# Shaping a nanobody against a Xanthomonas DUF6572 protein

A phenylalanine projects from a strand of the target, a DUF6572 domain-containing protein from Xanthomonas, and the starting nanobody gathered nonpolar side chains of its CDR3 loop around it. All structures and binding effects described here were computed, not measured.

Target sequence: MVEEFDVIDAAGLSPDGRVGLMMFEHRDWSNPAQQLQDLHKKCQAYLSYAMDGEMARDNPQYAGRSVWIRLVAQVLPPSHVIPYLAQLKAALAKHQLEFQLAHYDPANESTGVNSLLVI

Starting binder: EVQLVESGGGLVQPGGSLRLSCAASGRTFSSYSSGWYRQAPGKGRELVAGINGSGTATGYADSVKGRFTISRDNAKNTLYLQMNSLRPEDTAVYYCAFFVVPDVVPVRGPYAYWGQGTLVTVSS

Folding the sequences together gives this model.
Amino acid sequence: MVEEFDVIDAAGLSPDGRVGLMMFEHRDWSNPAQQLQDLHKKCQAYLSYAMDGEMARDNPQYAGRSVWIRLVAQVLPPSHVIPYLAQLKAALAKHQLEFQLAHYDPANESTGVNSLLVI
Amino acid sequence: EVQLVESGGGLVQPGGSLRLSCAASGRTFSSYSSGWYRQAPGKGRELVAGINGSGTATGYADSVKGRFTISRDNAKNTLYLQMNSLRPEDTAVYYCAFFVVPDVVPVRGPYAYWGQGTLVTVSS
Repeated sequence: MVEEFDVIDAAGLSPDGRVGLMMFEHRDWSNPAQQLQDLHKKCQAYLSYAMDGEMARDNPQYAGRSVWIRLVAQVLPPSHVIPYLAQLKAALAKHQLEFQLAHYDPANESTGVNSLLVI
Repeated sequence: EVQLVESGGGLVQPGGSLRLSCAASGRTFSSYSSGWYRQAPGKGRELVAGINGSGTATGYADSVKGRFTISRDNAKNTLYLQMNSLRPEDTAVYYCAFFVVPDVVPVRGPYAYWGQGTLVTVSS
């Protein structure tokens, strides 16, 4: 979860040959300042994991692959949060990491498609 | 909600073959990537094979490469594991699992749904 900033929540192989590093936000954005602070720390940990050789040591098959980072939000971020996600996207792009936003609500299978949102 | 039911396990001789099936209930089967895991007695659960939601990408553990094939039929909401050239070390309970991110071959993370497992025993 995003508040567990010392943990890689999930990882997978993209069909395009990239490694996907994923984080899950279950909270409802009722405290957006804290959630964004936690997200920032989480992304710093993910950047270090991808760039400092730890990912390659943990999984030698991932060595030298490009990386994307995805926030999987259970609750859609409200419109006033989106500019901060865009700033984070721009900051990570400087390190050649694509930041992505997706929505997944496990309680609603009709919205359970984990498609990317534009930010 | 998704329910997963594995079938096709059994007793087989070394060198034999089995085909495992995982039937998924629910309308969102292609919304999940999937994997087969196995757990031998006294050991942890290990990834055997993974497949993305569309079925266009797969991955395998080194111990099963060239012998096992994962596939999916999204029209039938069914995941398959074809196991050939079976060895005694393949003896385990096999689990199917679904991951909420459909566009990757899952490698690590919390899975949303697990089956109950099907036993495969490879013995002469």

Numbering runs sequentially along each chain, not by an antibody scheme. Binder residues Phe99, Val100 and Pro110 met that phenylalanine, Phe24, while the backbones of binder Val105, Val107 and Arg108 hydrogen-bonded to the target strand bearing Ala11 and Leu13. Each mutant was made from and compared with the baseline, the best design up to that point.

## V107W/P110Y

The binder bearing V107W/P110Y underperformed the baseline in the predictions. In CDR3, Trp107 kept valine's contacts and added packing against target Ala11 and Asn59. Tyr110 gave up proline's contact with target Phe24 to lie along Val7, Ile8 and Asp9, pairing with the Asp9 backbone. Contacts with target Ala10, Pro15 and Glu109 disappeared, so the local gains may have compromised the wider fit.

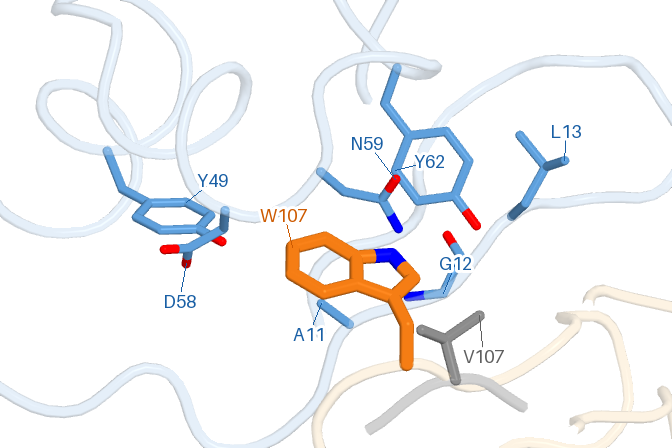
V107W is shown near target Ala11, Asn59 and Tyr62, with the old side chain gray, the new one orange and target residues blue. Dashes in these pictures mark polar contacts in a single prediction; the discussion ignores those that don't recur across predictions.

## F99R/P106Y

Consider F99R/P106Y, which greatly worsened predicted binding. Binder Phe99 had covered target Ala10, Met22 and Phe24, whereas binder Pro106 only grazed the surface. The mutant could not be placed reliably. One plausible cause was the cost of burying arginine's charge in a nonpolar patch.

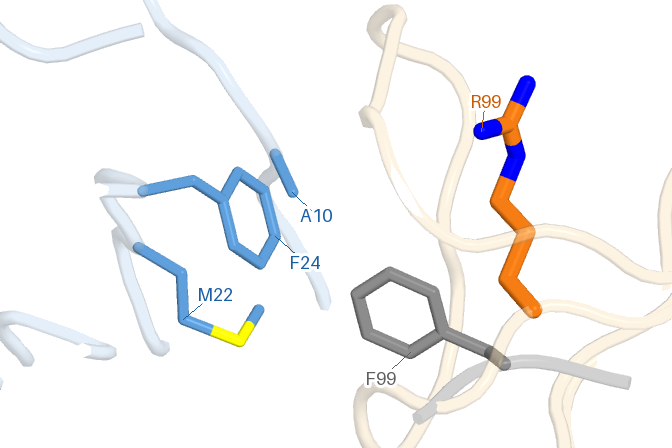
F99R is shown with target Ala10, Met22 and Phe24.

## G53P/V100F

G53P/V100F made the nanobody a far looser binder in the model. Gly53 in CDR2 had no lasting contact, but Val100 had rested against target Phe24 and Tyr104. No dependable arrangement emerged. Phenylalanine might have crowded that space, or proline might have strained CDR2.

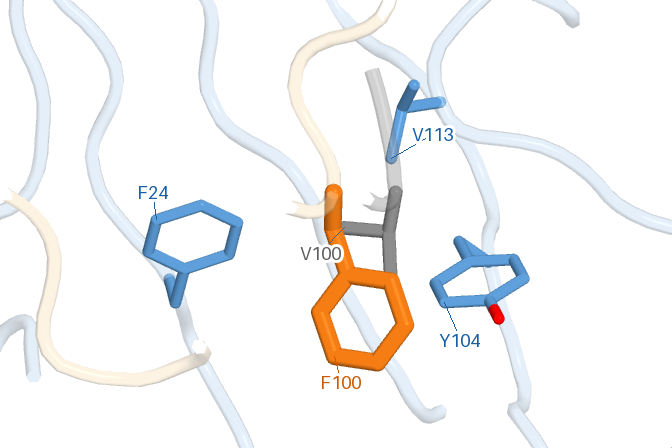
V100F appears beside target Phe24, Tyr104 and Val113.

## Y32R/Y113M

The Y32R/Y113M mutant's predicted grip was far looser than before. Tyr32 in CDR1 had merely brushed target Tyr104, and Tyr113 in CDR3 had no regular partner. These sparse contacts did not explain the loss, and the mutant's position was uncertain.

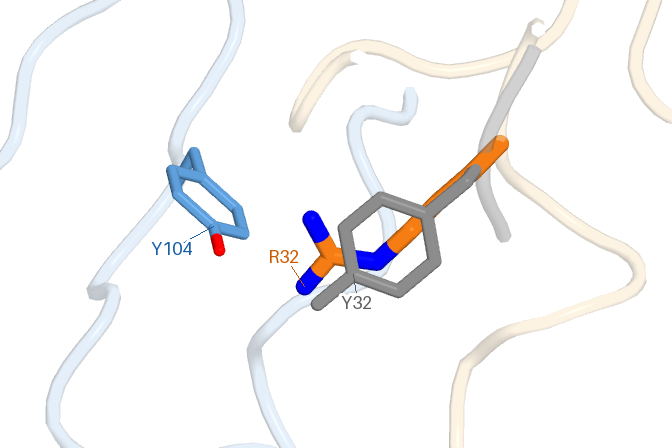
Y32R, laid onto the baseline pose, is shown with target Tyr104.

## T28K/V100W/D103Y/V107Y

With T28K/V100W/D103Y/V107Y, the complex was expected to form far less readily. Binder Thr28 had made no steady contact, but Asp103 had formed a salt bridge with target Arg70, which neutral tyrosine cannot reproduce. Aromatic rings also replaced compact valines facing target Phe24 and Gly12. Without a trustworthy structure, lost charge and added bulk both remained possible causes.

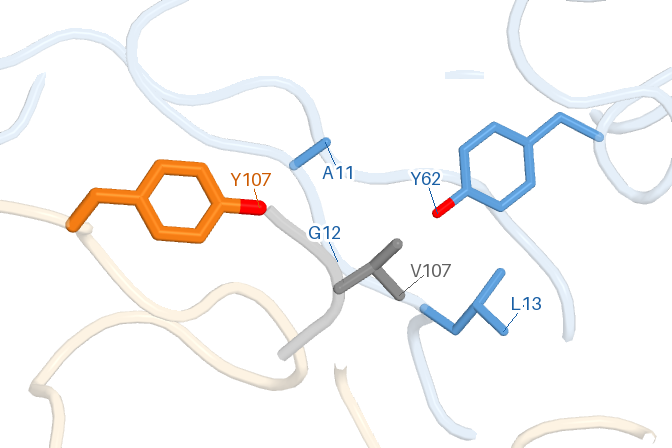
V107Y, laid onto the baseline pose, is shown with target Ala11, Gly12, Leu13 and Tyr62.

## V101G/V104I

The binder bearing V101G/V104I fell far short of the baseline in predicted binding. Glycine removed the side chain that had touched target Met22 and probably made CDR3 more flexible. Isoleucine lengthened the one lying against target Gly12 and Trp68. The new contacts could not be established.

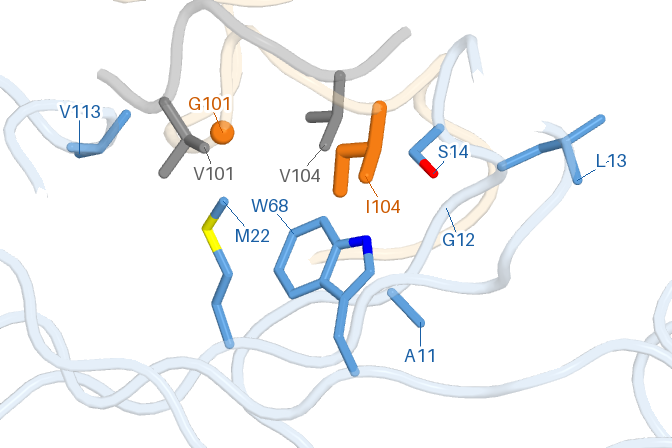
V101G and V104I appear with target Gly12, Met22 and Trp68.

## F99I/G109T

Consider F99I/G109T, which sharply weakened computed binding. Binder Ile99 retained target Ala10 but lost Met22 and Phe24, while Thr109, also in CDR3, only skimmed target Asp9. New CDR1 contacts around target Tyr104 apparently did not compensate. Isoleucine branches close to the backbone and may have been poorly shaped to span the patch.

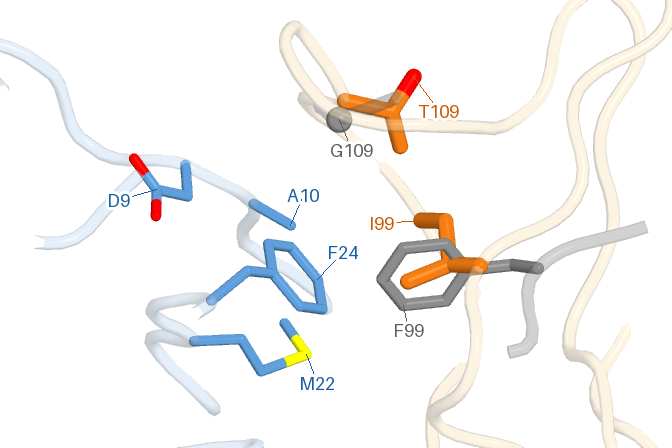
F99I and G109T are shown with target Asp9, Ala10, Met22 and Phe24.

## F99I/G109S

F99I/G109S gave a far looser predicted binder than the baseline. The nanobody shifted, Ile99 lost steady contact altogether, and Ser109 touched target Asp9 and Ala10 as lightly as glycine had. Because both Ile99 mutants also replaced Gly109, lost packing could not be separated from lost backbone freedom.

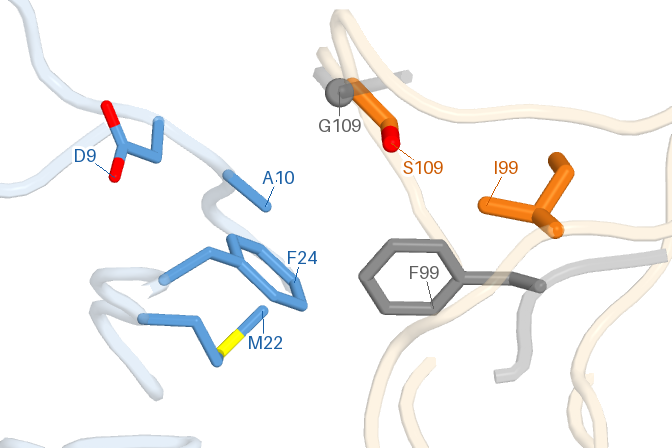
F99I and G109S are shown with target Asp9, Ala10, Met22 and Phe24.

## V101F/P102S/P106V/V107F

The V101F/P102S/P106V/V107F mutant's modelled grip was much looser than before. Rings replaced valines facing target Met22 and Tyr62, and CDR3 lost Pro106 as well as Pro102, which had leaned on target Asn114. No clear binding mode resulted. Since proline restricts the backbone, the loop may have lost some of its shape.

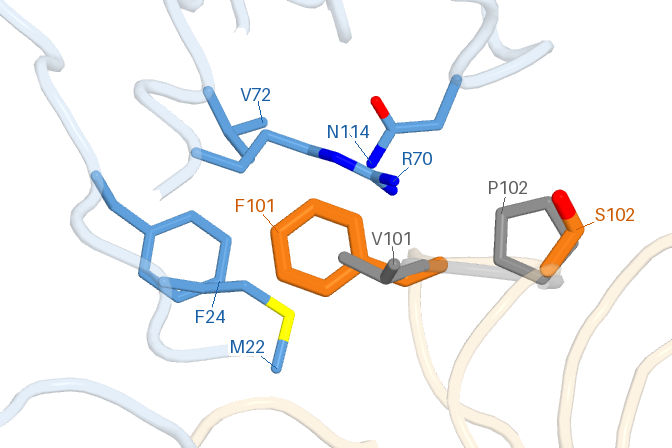
V101F and P102S, laid onto the baseline pose, appear with target Met22, Phe24 and Asn114.

## V101T/P102R/D103R/G109E

After V101T/P102R/D103R/G109E, the complex was predicted to form much less readily. Its geometry was unresolved, but the old contacts suggested difficulties. Binder Arg103 put a positive charge where aspartate had paired with target Arg70, and Thr101 brought a hydroxyl to the position facing nonpolar target Met22.

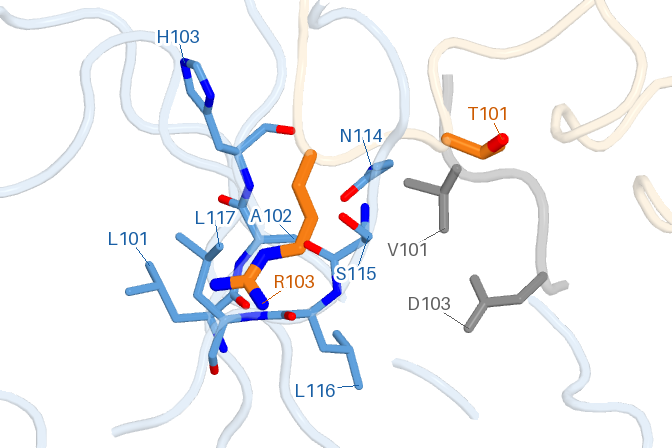
V101T and D103R, laid onto the baseline pose, appear with target His103, Asn114 and Leu116.

## S31T/V105I

The binder bearing S31T/V105I was computed to perform far below the baseline. Ser31 in CDR1 had no stable contact, and Val105 had bonded to target Leu13 through backbone atoms that isoleucine also provides. The mutant had no reliable placement, and the contacts did not explain why such modest changes cost so much.

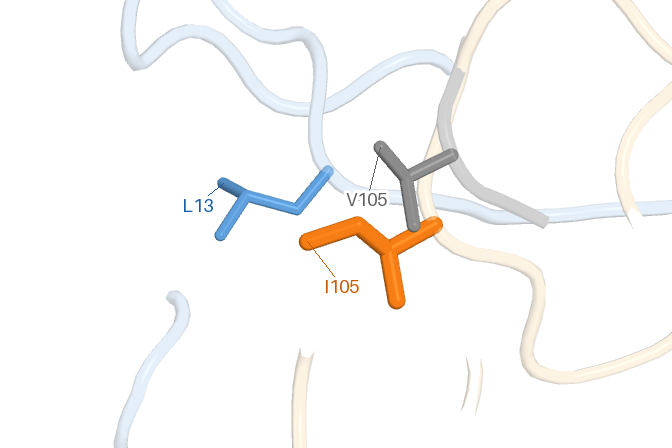
V105I is shown beside target Leu13.

## R27K/F99W/V100H/V104F

Consider R27K/F99W/V100H/V104F, which severely reduced predicted binding. Arg27 in CDR1 had only grazed target Glu109. The CDR3 mutations enlarged side chains already fitted against target Met22, Phe24 and Trp68, so crowding was plausible, although the model was too uncertain to show it.

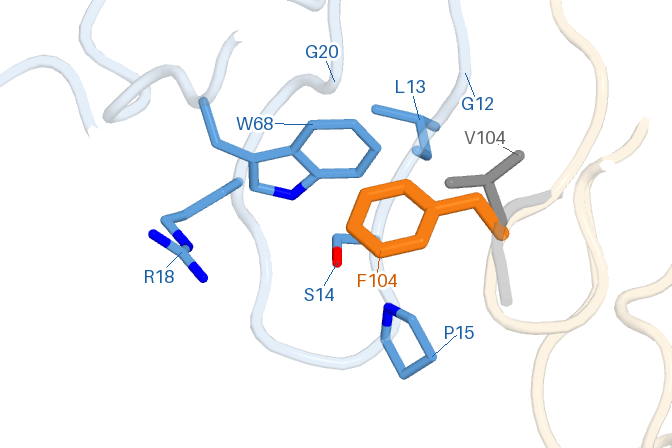
V104F, laid onto the baseline pose, is shown with target Gly12, Ser14 and Trp68.

## V107L/R108W

V107L/R108W made the nanobody a tighter binder in the predictions. Both positions kept their backbone hydrogen bonds to target Ala11, and Leu107 added packing there. Binder Arg108 had contributed only its backbone, but Trp108 lay against target Ile8, Ala10, Ala11 and Tyr49 and hydrogen-bonded to the Ile8 backbone.

Tryptophan's broad ring and hydrogen-bond donor probably suited this largely nonpolar surface, though neither mutation was tested alone. Both were carried forward as the new baseline.

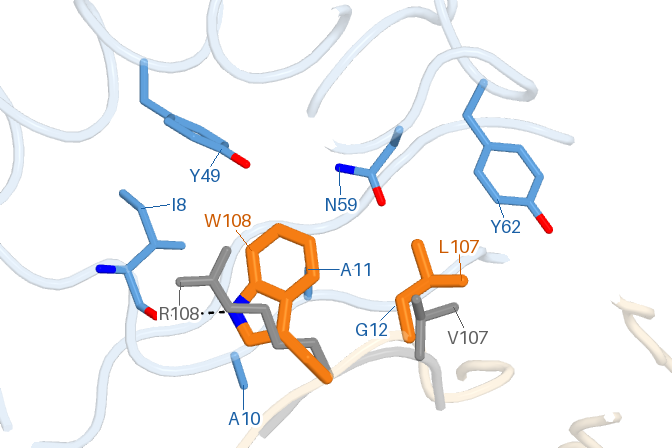
V107L and R108W appear with target Ile8, Ala11, Tyr49 and Tyr62.

## F99Y/V101F/L107Y/W108R

The F99Y/V101F/L107Y/W108R mutant's computed grip was far looser than the new baseline's. Binder Tyr99 disengaged while Phe101 covered target Ala10, Met22 and Phe24. Tyr107 left target Gly12 and reached Asp58 and Asn59. Arg108 gained a salt bridge to target Asp58 but surrendered most of tryptophan's packing. The new polar contacts apparently could not repay the losses.

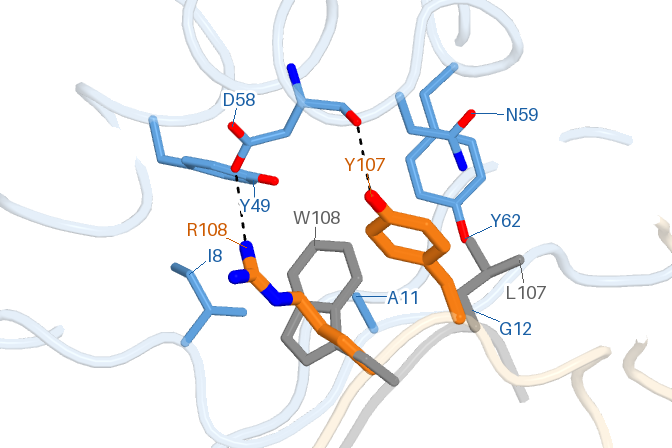
L107Y and W108R appear with target Tyr49, Asp58, Asn59 and Tyr62.

## D103E/G109P

With D103E/G109P, the complex was expected to assemble far less readily. The longer Glu103 preserved the salt bridge to target Arg70 and touched Pro15, while binder Pro109 stayed at the margin. Elsewhere, binder Phe99 lost target Phe24 and binder Ala57 lost target Pro15. Either the extra reach or the stiffer backbone may have displaced the loop.

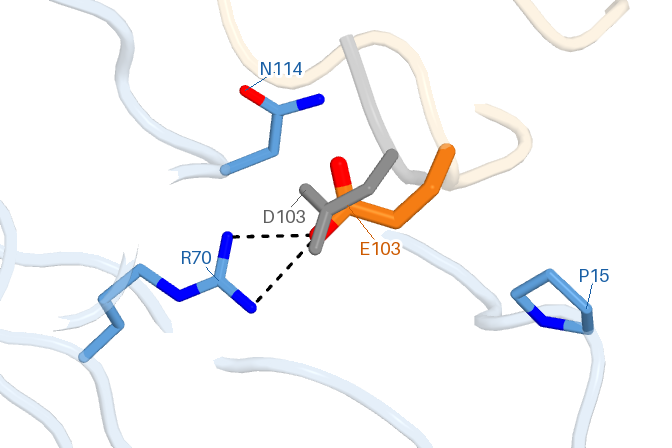
D103E is shown with target Pro15, Arg70 and Asn114.

## N52Q/A57L/F99L/P110N

The binder bearing N52Q/A57L/F99L/P110N outperformed the baseline in predicted binding. In CDR2, Gln52 still only brushed target Pro15, and Leu57 rested on it as alanine had. Leu99 kept target Ala10, Met22 and Phe24, showing that this patch could be covered without a ring.

Binder Asn110 exchanged packing on target Phe24 for a backbone hydrogen bond with Asp9, perhaps helped by the removal of proline's constraint. In CDR1, Ser31 and Tyr32 gained hydrogen bonds to target Gly112 and Tyr104, respectively, although binder Trp108 lost target Ile8. No single mutation could be credited, and all four entered the baseline.

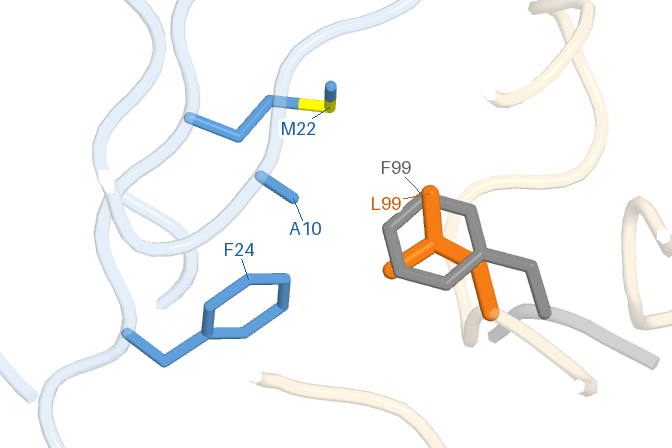
F99L is shown with target Ala10, Met22 and Phe24.

## R27H/V100H/V101W/N110R

Consider R27H/V100H/V101W/N110R, which greatly weakened modelled binding. Binder His27 lost target Pro106, and His100 kept target Tyr104 but lost Phe24 and the hydrogen bond to Asn114. Trp101 extended to target Ala10, and Arg110 formed a salt bridge with target Glu4. However, the hydrogen bonds from binder Ser31 and Tyr32 vanished and Leu99 left target Phe24, suggesting that the larger residues disturbed their neighbors.

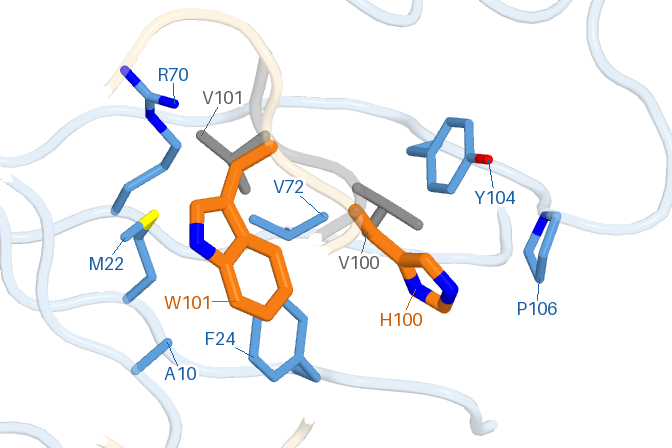
V100H and V101W appear with target Ala10, Met22, Phe24 and Tyr104.

## S31N/V100Q/L107F/Y111N

S31N/V100Q/L107F/Y111N yielded a looser predicted binder than the baseline. Asn31 traded the hydrogen bond to target Gly112 for contact with Val113, and Gln100 lost target Phe24 and Asn114. Binder Tyr111 had lain against target Met1, Asp9 and Phe24, whereas Asn111 held none of them. Phe107 added target Val19 and Asn59, but this seemingly did not offset the losses.

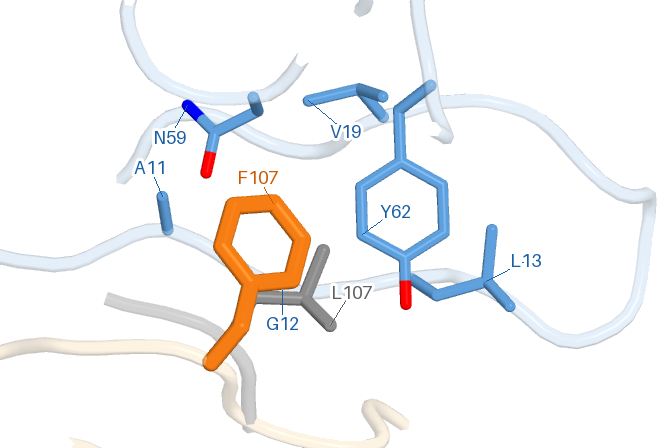
L107F is shown with target Ala11, Val19, Asn59 and Tyr62.

## The resulting design and the target's preferences

The best design combined V107L/R108W with N52Q/A57L/F99L/P110N. It was predicted to bind far better than the starting nanobody, with a confidently modelled interface.

Final binder: EVQLVESGGGLVQPGGSLRLSCAASGRTFSSYSSGWYRQAPGKGRELVAGIQGSGTLTGYADSVKGRFTISRDNAKNTLYLQMNSLRPEDTAVYYCAFLVVPDVVPLWGNYAYWGQGTLVTVSS

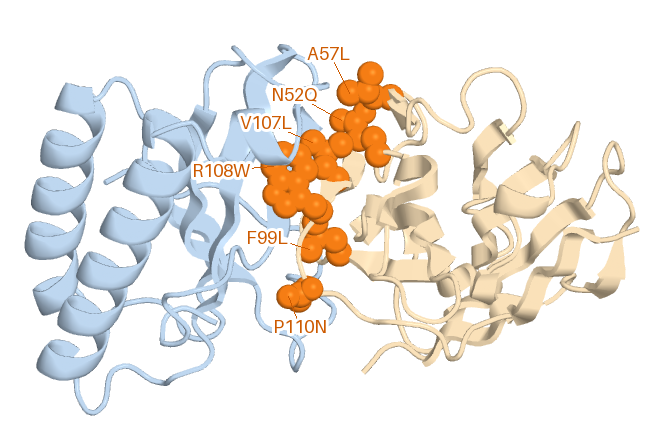
The final complex is shown with the target pale blue, the binder pale orange and side chains that differ from the start as orange spheres.

The predictions favored a CDR3 that paired its backbone with target Asp9, Ala11 and Leu13 while covering the neighboring nonpolar surfaces. Around target Met22 and Phe24, this meant moderately sized hydrophobic binder residues, Leu99, Val100 and Val101, supported by aromatic Tyr111. Toward target Gly12 and Tyr62, it meant aliphatic Val104 and Leu107 alongside the large Trp108, which in the final model hydrogen-bonded to target Tyr49 and also reached Val19 and Met55. Binder Asp103 supplied a short acidic partner for target Arg70, while CDR1 hydrogen bonds and Leu57 held the periphery.

The predictions disfavored mutants with bulky or polar replacements at binder positions 100 and 101, aromatic rings at 107, isoleucine, arginine or larger rings at 99, or substitutions of Asp103, Val104 or Gly109. These mutations always came with others, so each warning is provisional. Across the series, new packing or a new salt bridge was not enough by itself, and the favored designs kept binder residues 99 and 100 against target Phe24 while extending the interface around them.